The starting design was a 64-residue minibinder with two helices lying across the strands and neighbouring loops of its target, a mannose-6-phosphate isomerase type II C-terminal domain-containing protein from a marine sediment metagenome.

Target: MSQEVTRPWGSYRVLETGENYQIKILTINPKSRLSDQRHKYRGETWTPVNGVLKVNLQEHVTPIAPGRSLSIERGAWHRLENQSNNPIQVIEIQYGTNFDENDVERRADDYGRVD

Starting design: DLFGLTPEEMAERIYEAAEEAFLDIMKKNKGEMSDEKYKKIVKDFYESHSKIVAKILKALKALQ

Co-folded model of the target and the binder:
């Protein structure tokens, strides 16, 4: 079964992997953000469950209320942030043919993971 | 329940948003694959509806 994977910004767990989709639940720590990143082979949807998710998508910043979703096209620069004092859970659904965790290009990261 | 949704209602809402996004993404990528491959991917996604909802629902219930 899926295992919790730790990241500097929080953690995630894979809920299901199909042939052309993958579903994750993320926990984003208080006052934390993911890297500013894009993916070559997948698109995504992001739905916060219990807090407001701030998303910078192609330089447009939008707060996403719980139960509302935002779609991220393949190749689009995006950065997800939890600005609150509580952890939030977010359901991510990925679409494509390749969900390798190495399919990531970062241009900014609070944790030094940019090359 | 932040918006008065049950976990079941939230899971279906998440699936519906995912389905809309999936179809939009597949439509934009259609020229990168054969018609037969496109139809199979779309069919397999729709056939996965119950599994997707069940997995999301299980995760949402674990948060409560």
């Amino acid at each position: 079964m899926s295992q919790e994977v730790t990241r500097p910004w929080g953690s995630y767990r894979v809920l299901e992997t199909g042939e052309n989709y993958q579903i994750k639940i993320l926990t984003i720590n208080p006052k934390s953000r993911l890297s500013d990143q894009r993916h070559k082979y997948r698109g995504e949807t992001w739905t916060p469950v219990n807090g407001v998710l701030k998303v910078n998508l192609q330089e447009h910043v939008t707060p996403i209320a719980p139960g509302r979703s935002l779609s991220i096209e393949r190749g689009a620069w995006h950065r997800l942030e939890n600005q609150s004092n509580n952890p939030i859970q977010v359901i991510e659904i990925q679409y494509g043919t390749n969900f390798d965790e190495n399919d990531v290009e970062r241009r900014a990261d609070d944790y030094g993971r940019v090359d | 329940d932040l918006f008065g949704l049950t976990p079941e209602e939230m899971a279906e809402r998440i699936y519906e948003a995912a389905e809309e996004a999936f179809l939009d993404i597949m439509k934009k990528n259609k020229g990168e694959m054969s018609d037969e491959k496109y139809k199979k991917i779309v069919k397999d996604f729709y056939e996965s509806h119950s599994k997707i909802v069940a997995k999301i629902l299980k995760a949402l219930k674990a948060l409560q």

In helix 1, binder I14, A18, F22 and I25 covered a patch including target T47, I91, I93 and Y95. Nearby, binder K28 and E32 formed salt bridges with target E73 and R74. Helix 2 set F45 and I52 against target Y21, K51 and K55 against target E16, and L60 against target V49.

All structures and outcomes here came from computational prediction, and none was measured in an assay. Each variant was built on the current lead, initially the starting design, and compared with it.

## Variant 1

K28->D left predicted affinity about level and was not kept. The lysine's salt bridge with target E73 disappeared and the aspartate found no partner. Binder L2, A18 and A21 gained contacts, which may have compensated.

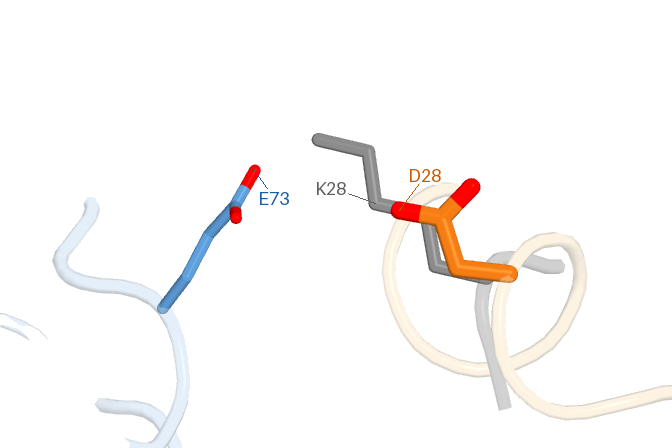
K28->D near target E73, with the old side chain gray, the new one orange and target residues blue. Here and below, any dashes link polar atoms that lie close in one sampled model; the text follows the consensus of the predictions, so the two can differ.

## Variant 2

With K28->R + S48->W + I52->F, predicted affinity fell sharply. The complex could not be modelled reliably. Binder S48 had hydrogen-bonded to target Y21, and I52 had rested against target Y21 and I23. Two larger rings may have crowded that patch, though neither was tested alone.

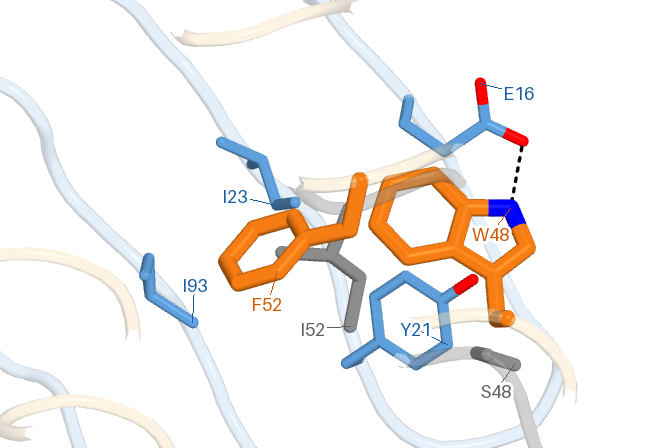
S48->W and I52->F with target E16, Y21, I23 and I93.

## Variant 3

S50->P was expected to hurt. Neither residue made a stable target contact, but binder F45 lost touch with target Y95. Proline lacks the backbone hydrogen that a helix needs, so it probably distorted helix 2.

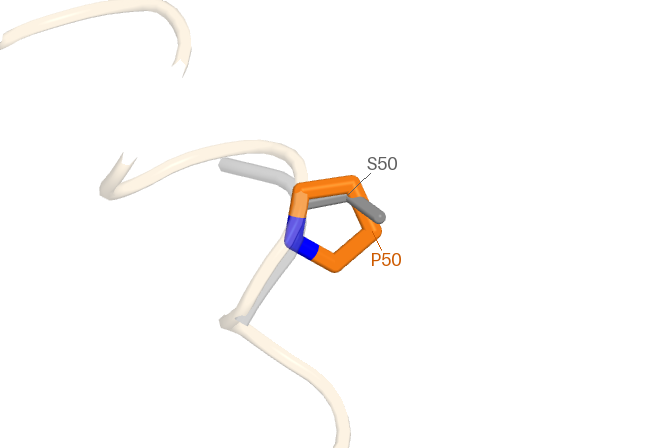
S50->P, with no target residue near enough to draw.

## Variant 4

K28->S + E32->K ranked lower. The salt bridges to target E73 and R74 both vanished without replacement. Since variant 1 had tolerated losing the first, the charge reversal near R74 was the likelier cause.

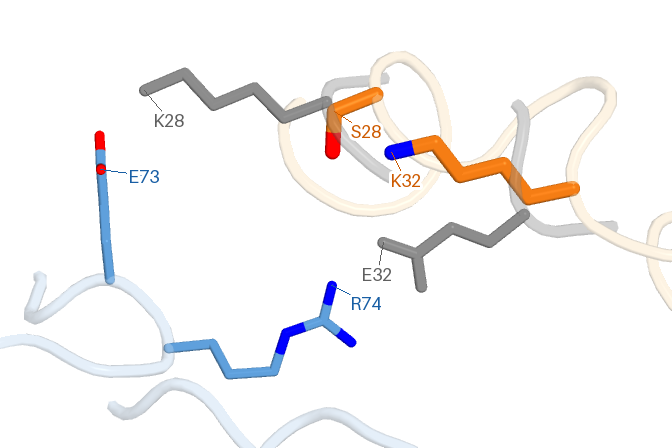
K28->S and E32->K with target E73 and R74.

## Variant 5

E32->S was predicted to diminish binding. Serine, short and neutral, could not sustain the salt bridge with target R74. This single mutation pointed to the value of an acid in the binder's connecting loop.

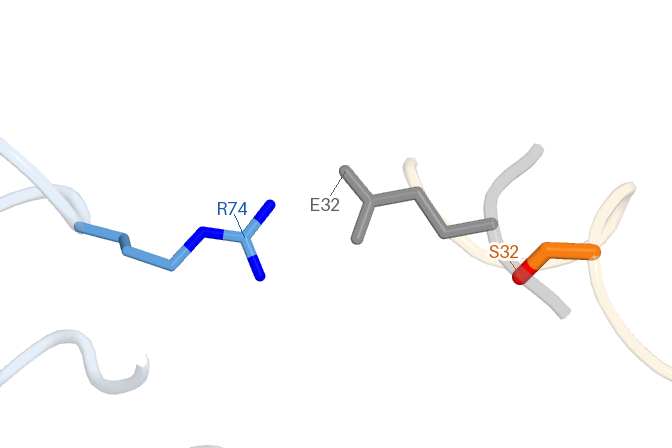
E32->S near target R74.

## Variant 6

Predicted affinity dropped steeply with L60->A. Alanine no longer reached target V49, the binder shifted, and its A59 left target L15. The leucine's hydrophobic bulk apparently anchored this end of helix 2.

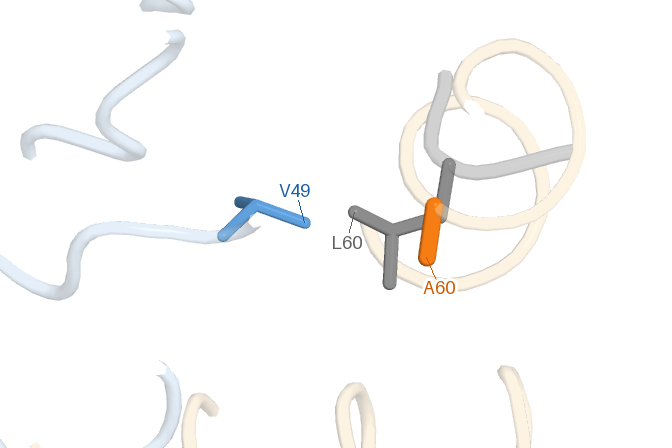
L60->A near target V49.

## Variant 7

F3->I + F22->Y + K51->P ranked far lower. No dependable binding arrangement emerged. The original residues had met target P66, Y95 and E16, respectively. Proline was a plausible culprit, as it removed a salt-bridging lysine and could disrupt helix 2, but its effect was not isolated.

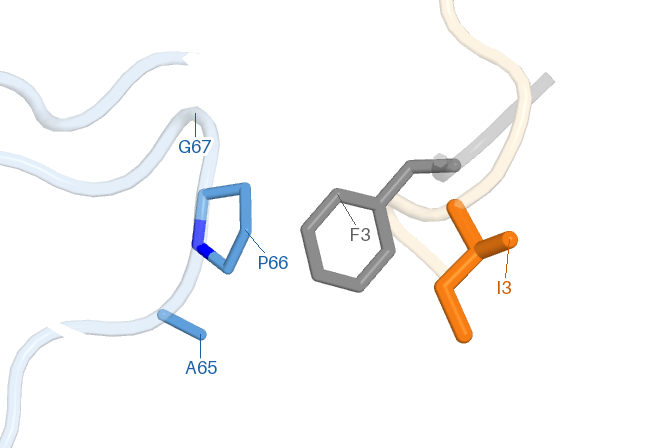
F3->I with target A65, P66 and G67.

## Variant 8

F3->Y + H49->G made little predicted difference and was set aside. Tyrosine preserved the ring contact with target P66, while binder position 49 stayed off the interface. Binder S48 lost its hydrogen bond to target Y21, and binder L2 reached target V49.

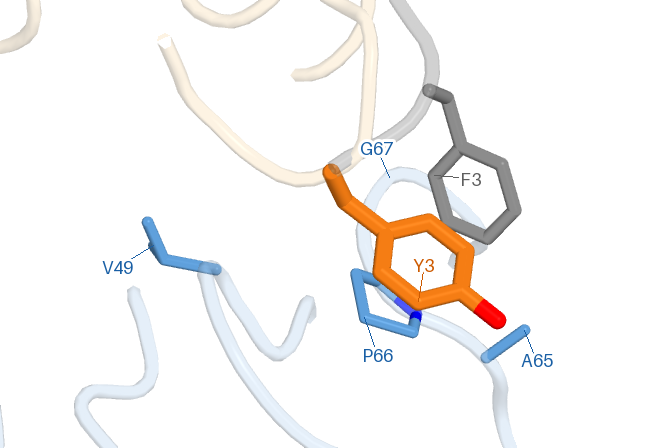
F3->Y with target V49, A65, P66 and G67.

## Variant 9

I25->V + K40->V + I52->F was expected to hurt badly. V25 kept target Y95 but lost G43, and V40 gave up the salt bridge to target E19. F52 added target I93 to its contacts, yet binder F45 and K55 lost target Y95 and L15. As in variant 2, the ring may have fitted poorly.

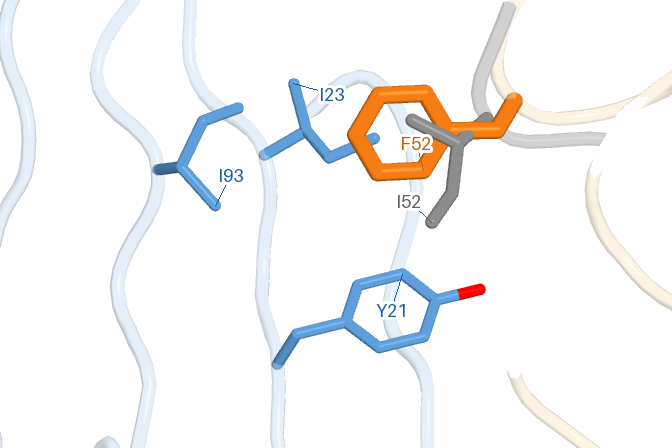
I52->F with target Y21, I23 and I93.

## Variant 10

D24->L + N29->M was predicted to boost binding and became the current lead. L24 made no lasting contact but removed a negative charge close to target E73. M29 traded a hydrogen bond with target R74 for packing against R74 and T97. Either reduced repulsion or added packing could explain the gain.

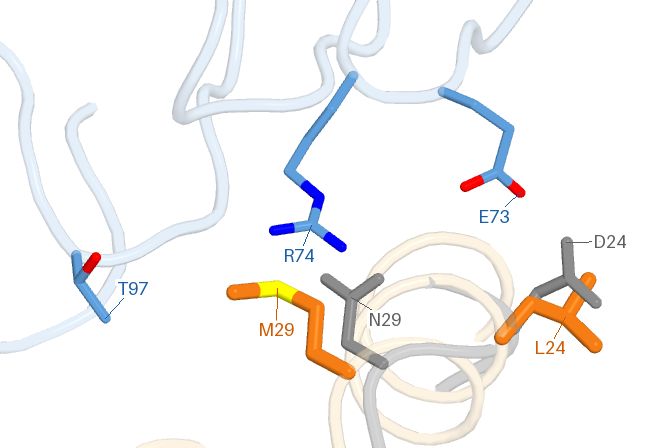
D24->L and N29->M with target E73, R74 and T97.

## Variant 11

K40->L ranked alongside the lead and was not adopted. The salt bridge to target E19 was lost with no new contact at that position, suggesting that it contributed little.

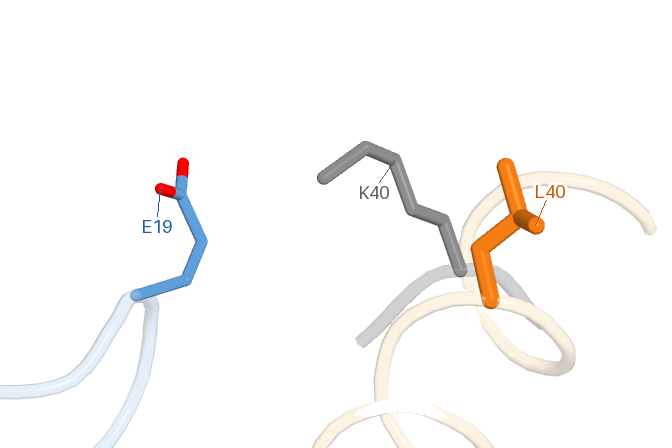
K40->L near target E19.

## Variant 12

M10->S + K28->Y + K40->I ranked much lower. The binder's placement became uncertain. M10 had lain against target V49 and G67, while the lysines had paired with target E73 and E19. Each bridge had been dispensable before, so suspicion fell on the small, polar serine or the bulky tyrosine.

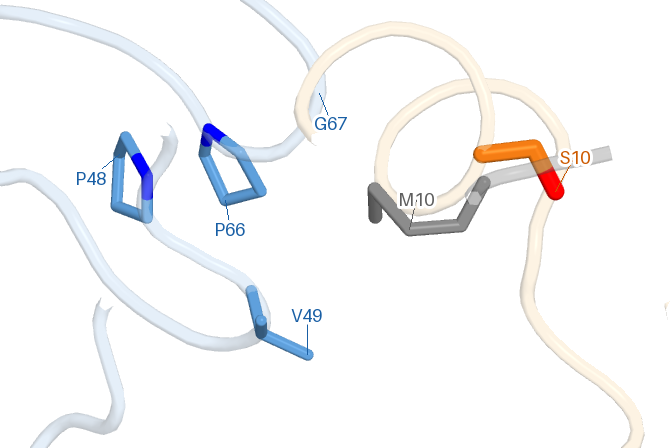
M10->S, overlaid on the earlier design's pose, with target P48, V49, P66 and G67.

## Variant 13

For I14->F + I41->Q + F45->Y, predicted affinity fell a long way. No trustworthy complex was obtained. The original residues had contacted target T47 and I91, N20, and Y21, respectively. Added bulk at binder position 14 or polarity at the other two may have spoiled the fit.

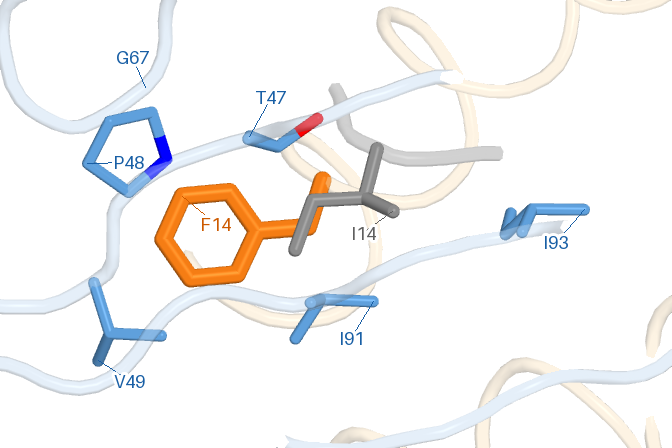
I14->F with target T47, P48, V49, G67, I91 and I93.

## Variant 14

F45->S + I52->L was predicted to diminish binding greatly. L52 retained target Y21 and I23, whereas S45 lost Y21, and binder S48 also stopped packing there. Removing the aromatic ring seemed the more likely cause, although leucine's different shape could have mattered.

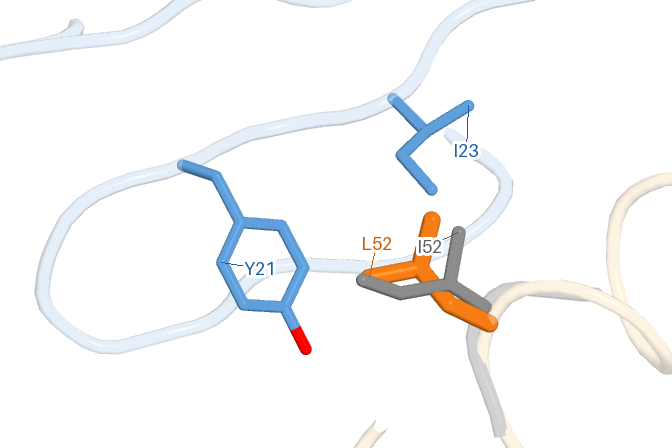
I52->L with target Y21 and I23.

## Variant 15

I25->V + K40->F left the ranking essentially unchanged, so the lead stayed. V25 again kept target Y95 and lost G43, and F40 only grazed target E19. This tolerance added to the suspicion that I52->F had been the problem in variant 9.

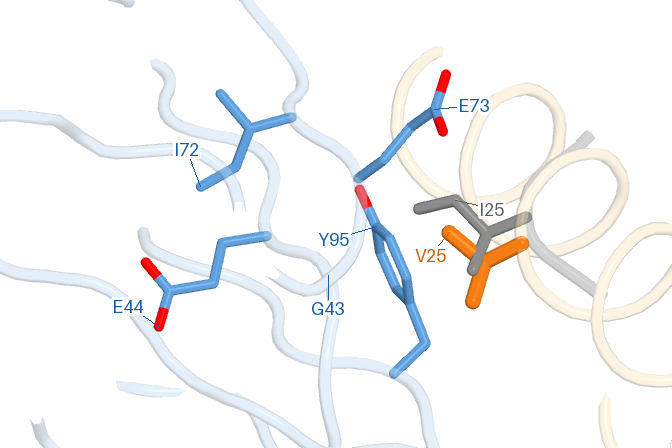
I25->V with target G43, E44, I72, E73 and Y95.

## Variant 16

Predicted affinity rose with I25->L, which was carried forward. Leucine kept target Y95 and exchanged G43 for R74, perhaps because branching farther from the backbone suited that surface. Binder I14 and L63 gained target I93 and V49, though some contacts were lost, including binder A18's backbone hydrogen bond to Y95.

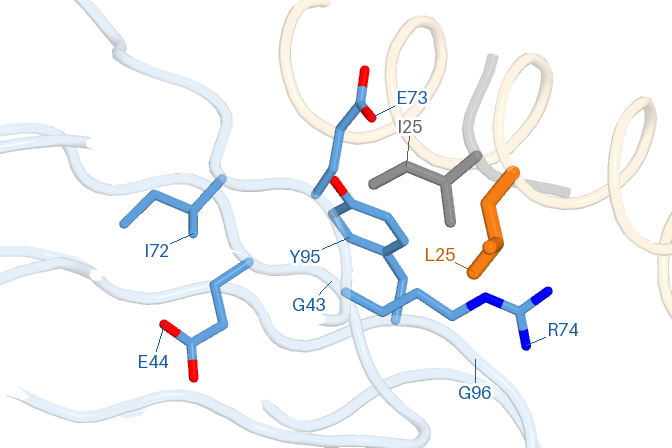
I25->L with target G43, E44, I72, E73, R74, Y95 and G96.

## Variant 17

L2->N + L25->Y was expected neither to help nor to hurt, and was dropped. N2 only brushed target V49. Y25 contacted target Y95 and G96, but both it and binder M29 lost target R74. The position evidently had room for a ring, with no net benefit in this pairing.

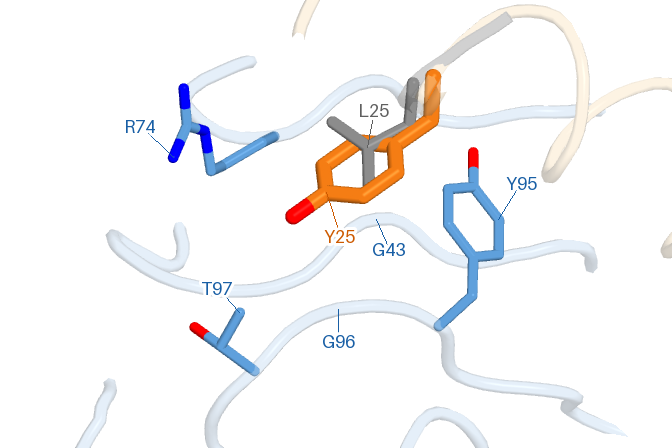
L25->Y with target G43, R74, Y95, G96 and T97.

## Variant 18

A21->G + K28->D + K55->T was expected to help and took over as the lead. G21 retained only faint contact with the target. T55 gave up a salt bridge but nestled against target L15, E16 and I23. D28 paired with target R74, unlike in variant 1, possibly because the surrounding binder residues had changed. No mutation could be credited individually.

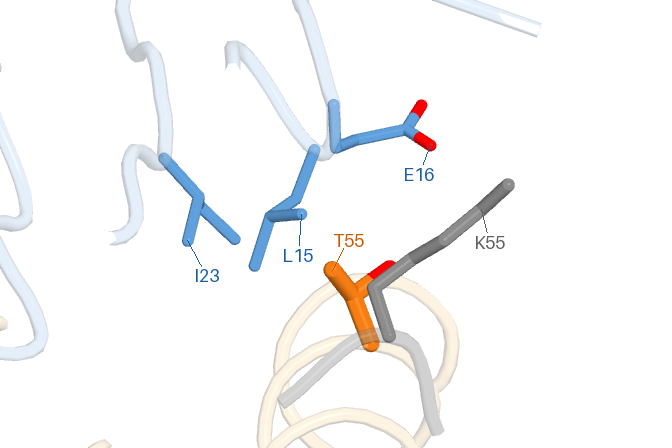
K55->T with target L15, E16 and I23.

## What the predictions favor

The best design overall was variant 18, carrying A21->G + D24->L + L25 in place of I25, together with K28->D + N29->M + K55->T. It ranked far higher than the start, with a confidently predicted interface.

Final design: DLFGLTPEEMAERIYEAAEEGFLLLMKDMKGEMSDEKYKKIVKDFYESHSKIVATILKALKALQ

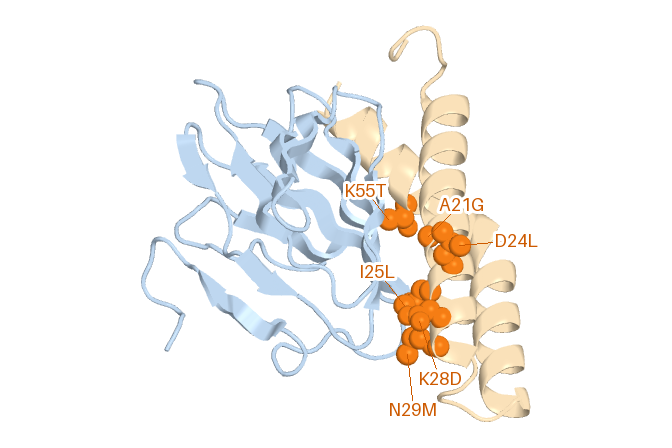
The final complex, with the target pale blue, the binder pale orange and side chains differing from the start as orange spheres.

The predictions favored a hydrophobic binder face. Binder L60 against target V49 had the clearest support, alongside L25 against target R74 and Y95. The best design also kept aliphatic I14 and I52, M10 by target G67, and aromatic F22 and F45 against target Y95 and Y21, although evidence for these came only from combined mutations.

Target R74 appeared to want acidic partners, binder E32 and probably D28, with M29 packing alongside. A neutral residue at binder position 24 and threonine at 55 belonged to favorable combinations, while the salt bridges to target E19 and E73 seemed optional.

The predictions argued against proline in helix 2, shrinking binder L60 and removing the acid at position 32. More tentatively, they disfavored rings at binder positions 14 and 52 and small polar residues at 10 and 45.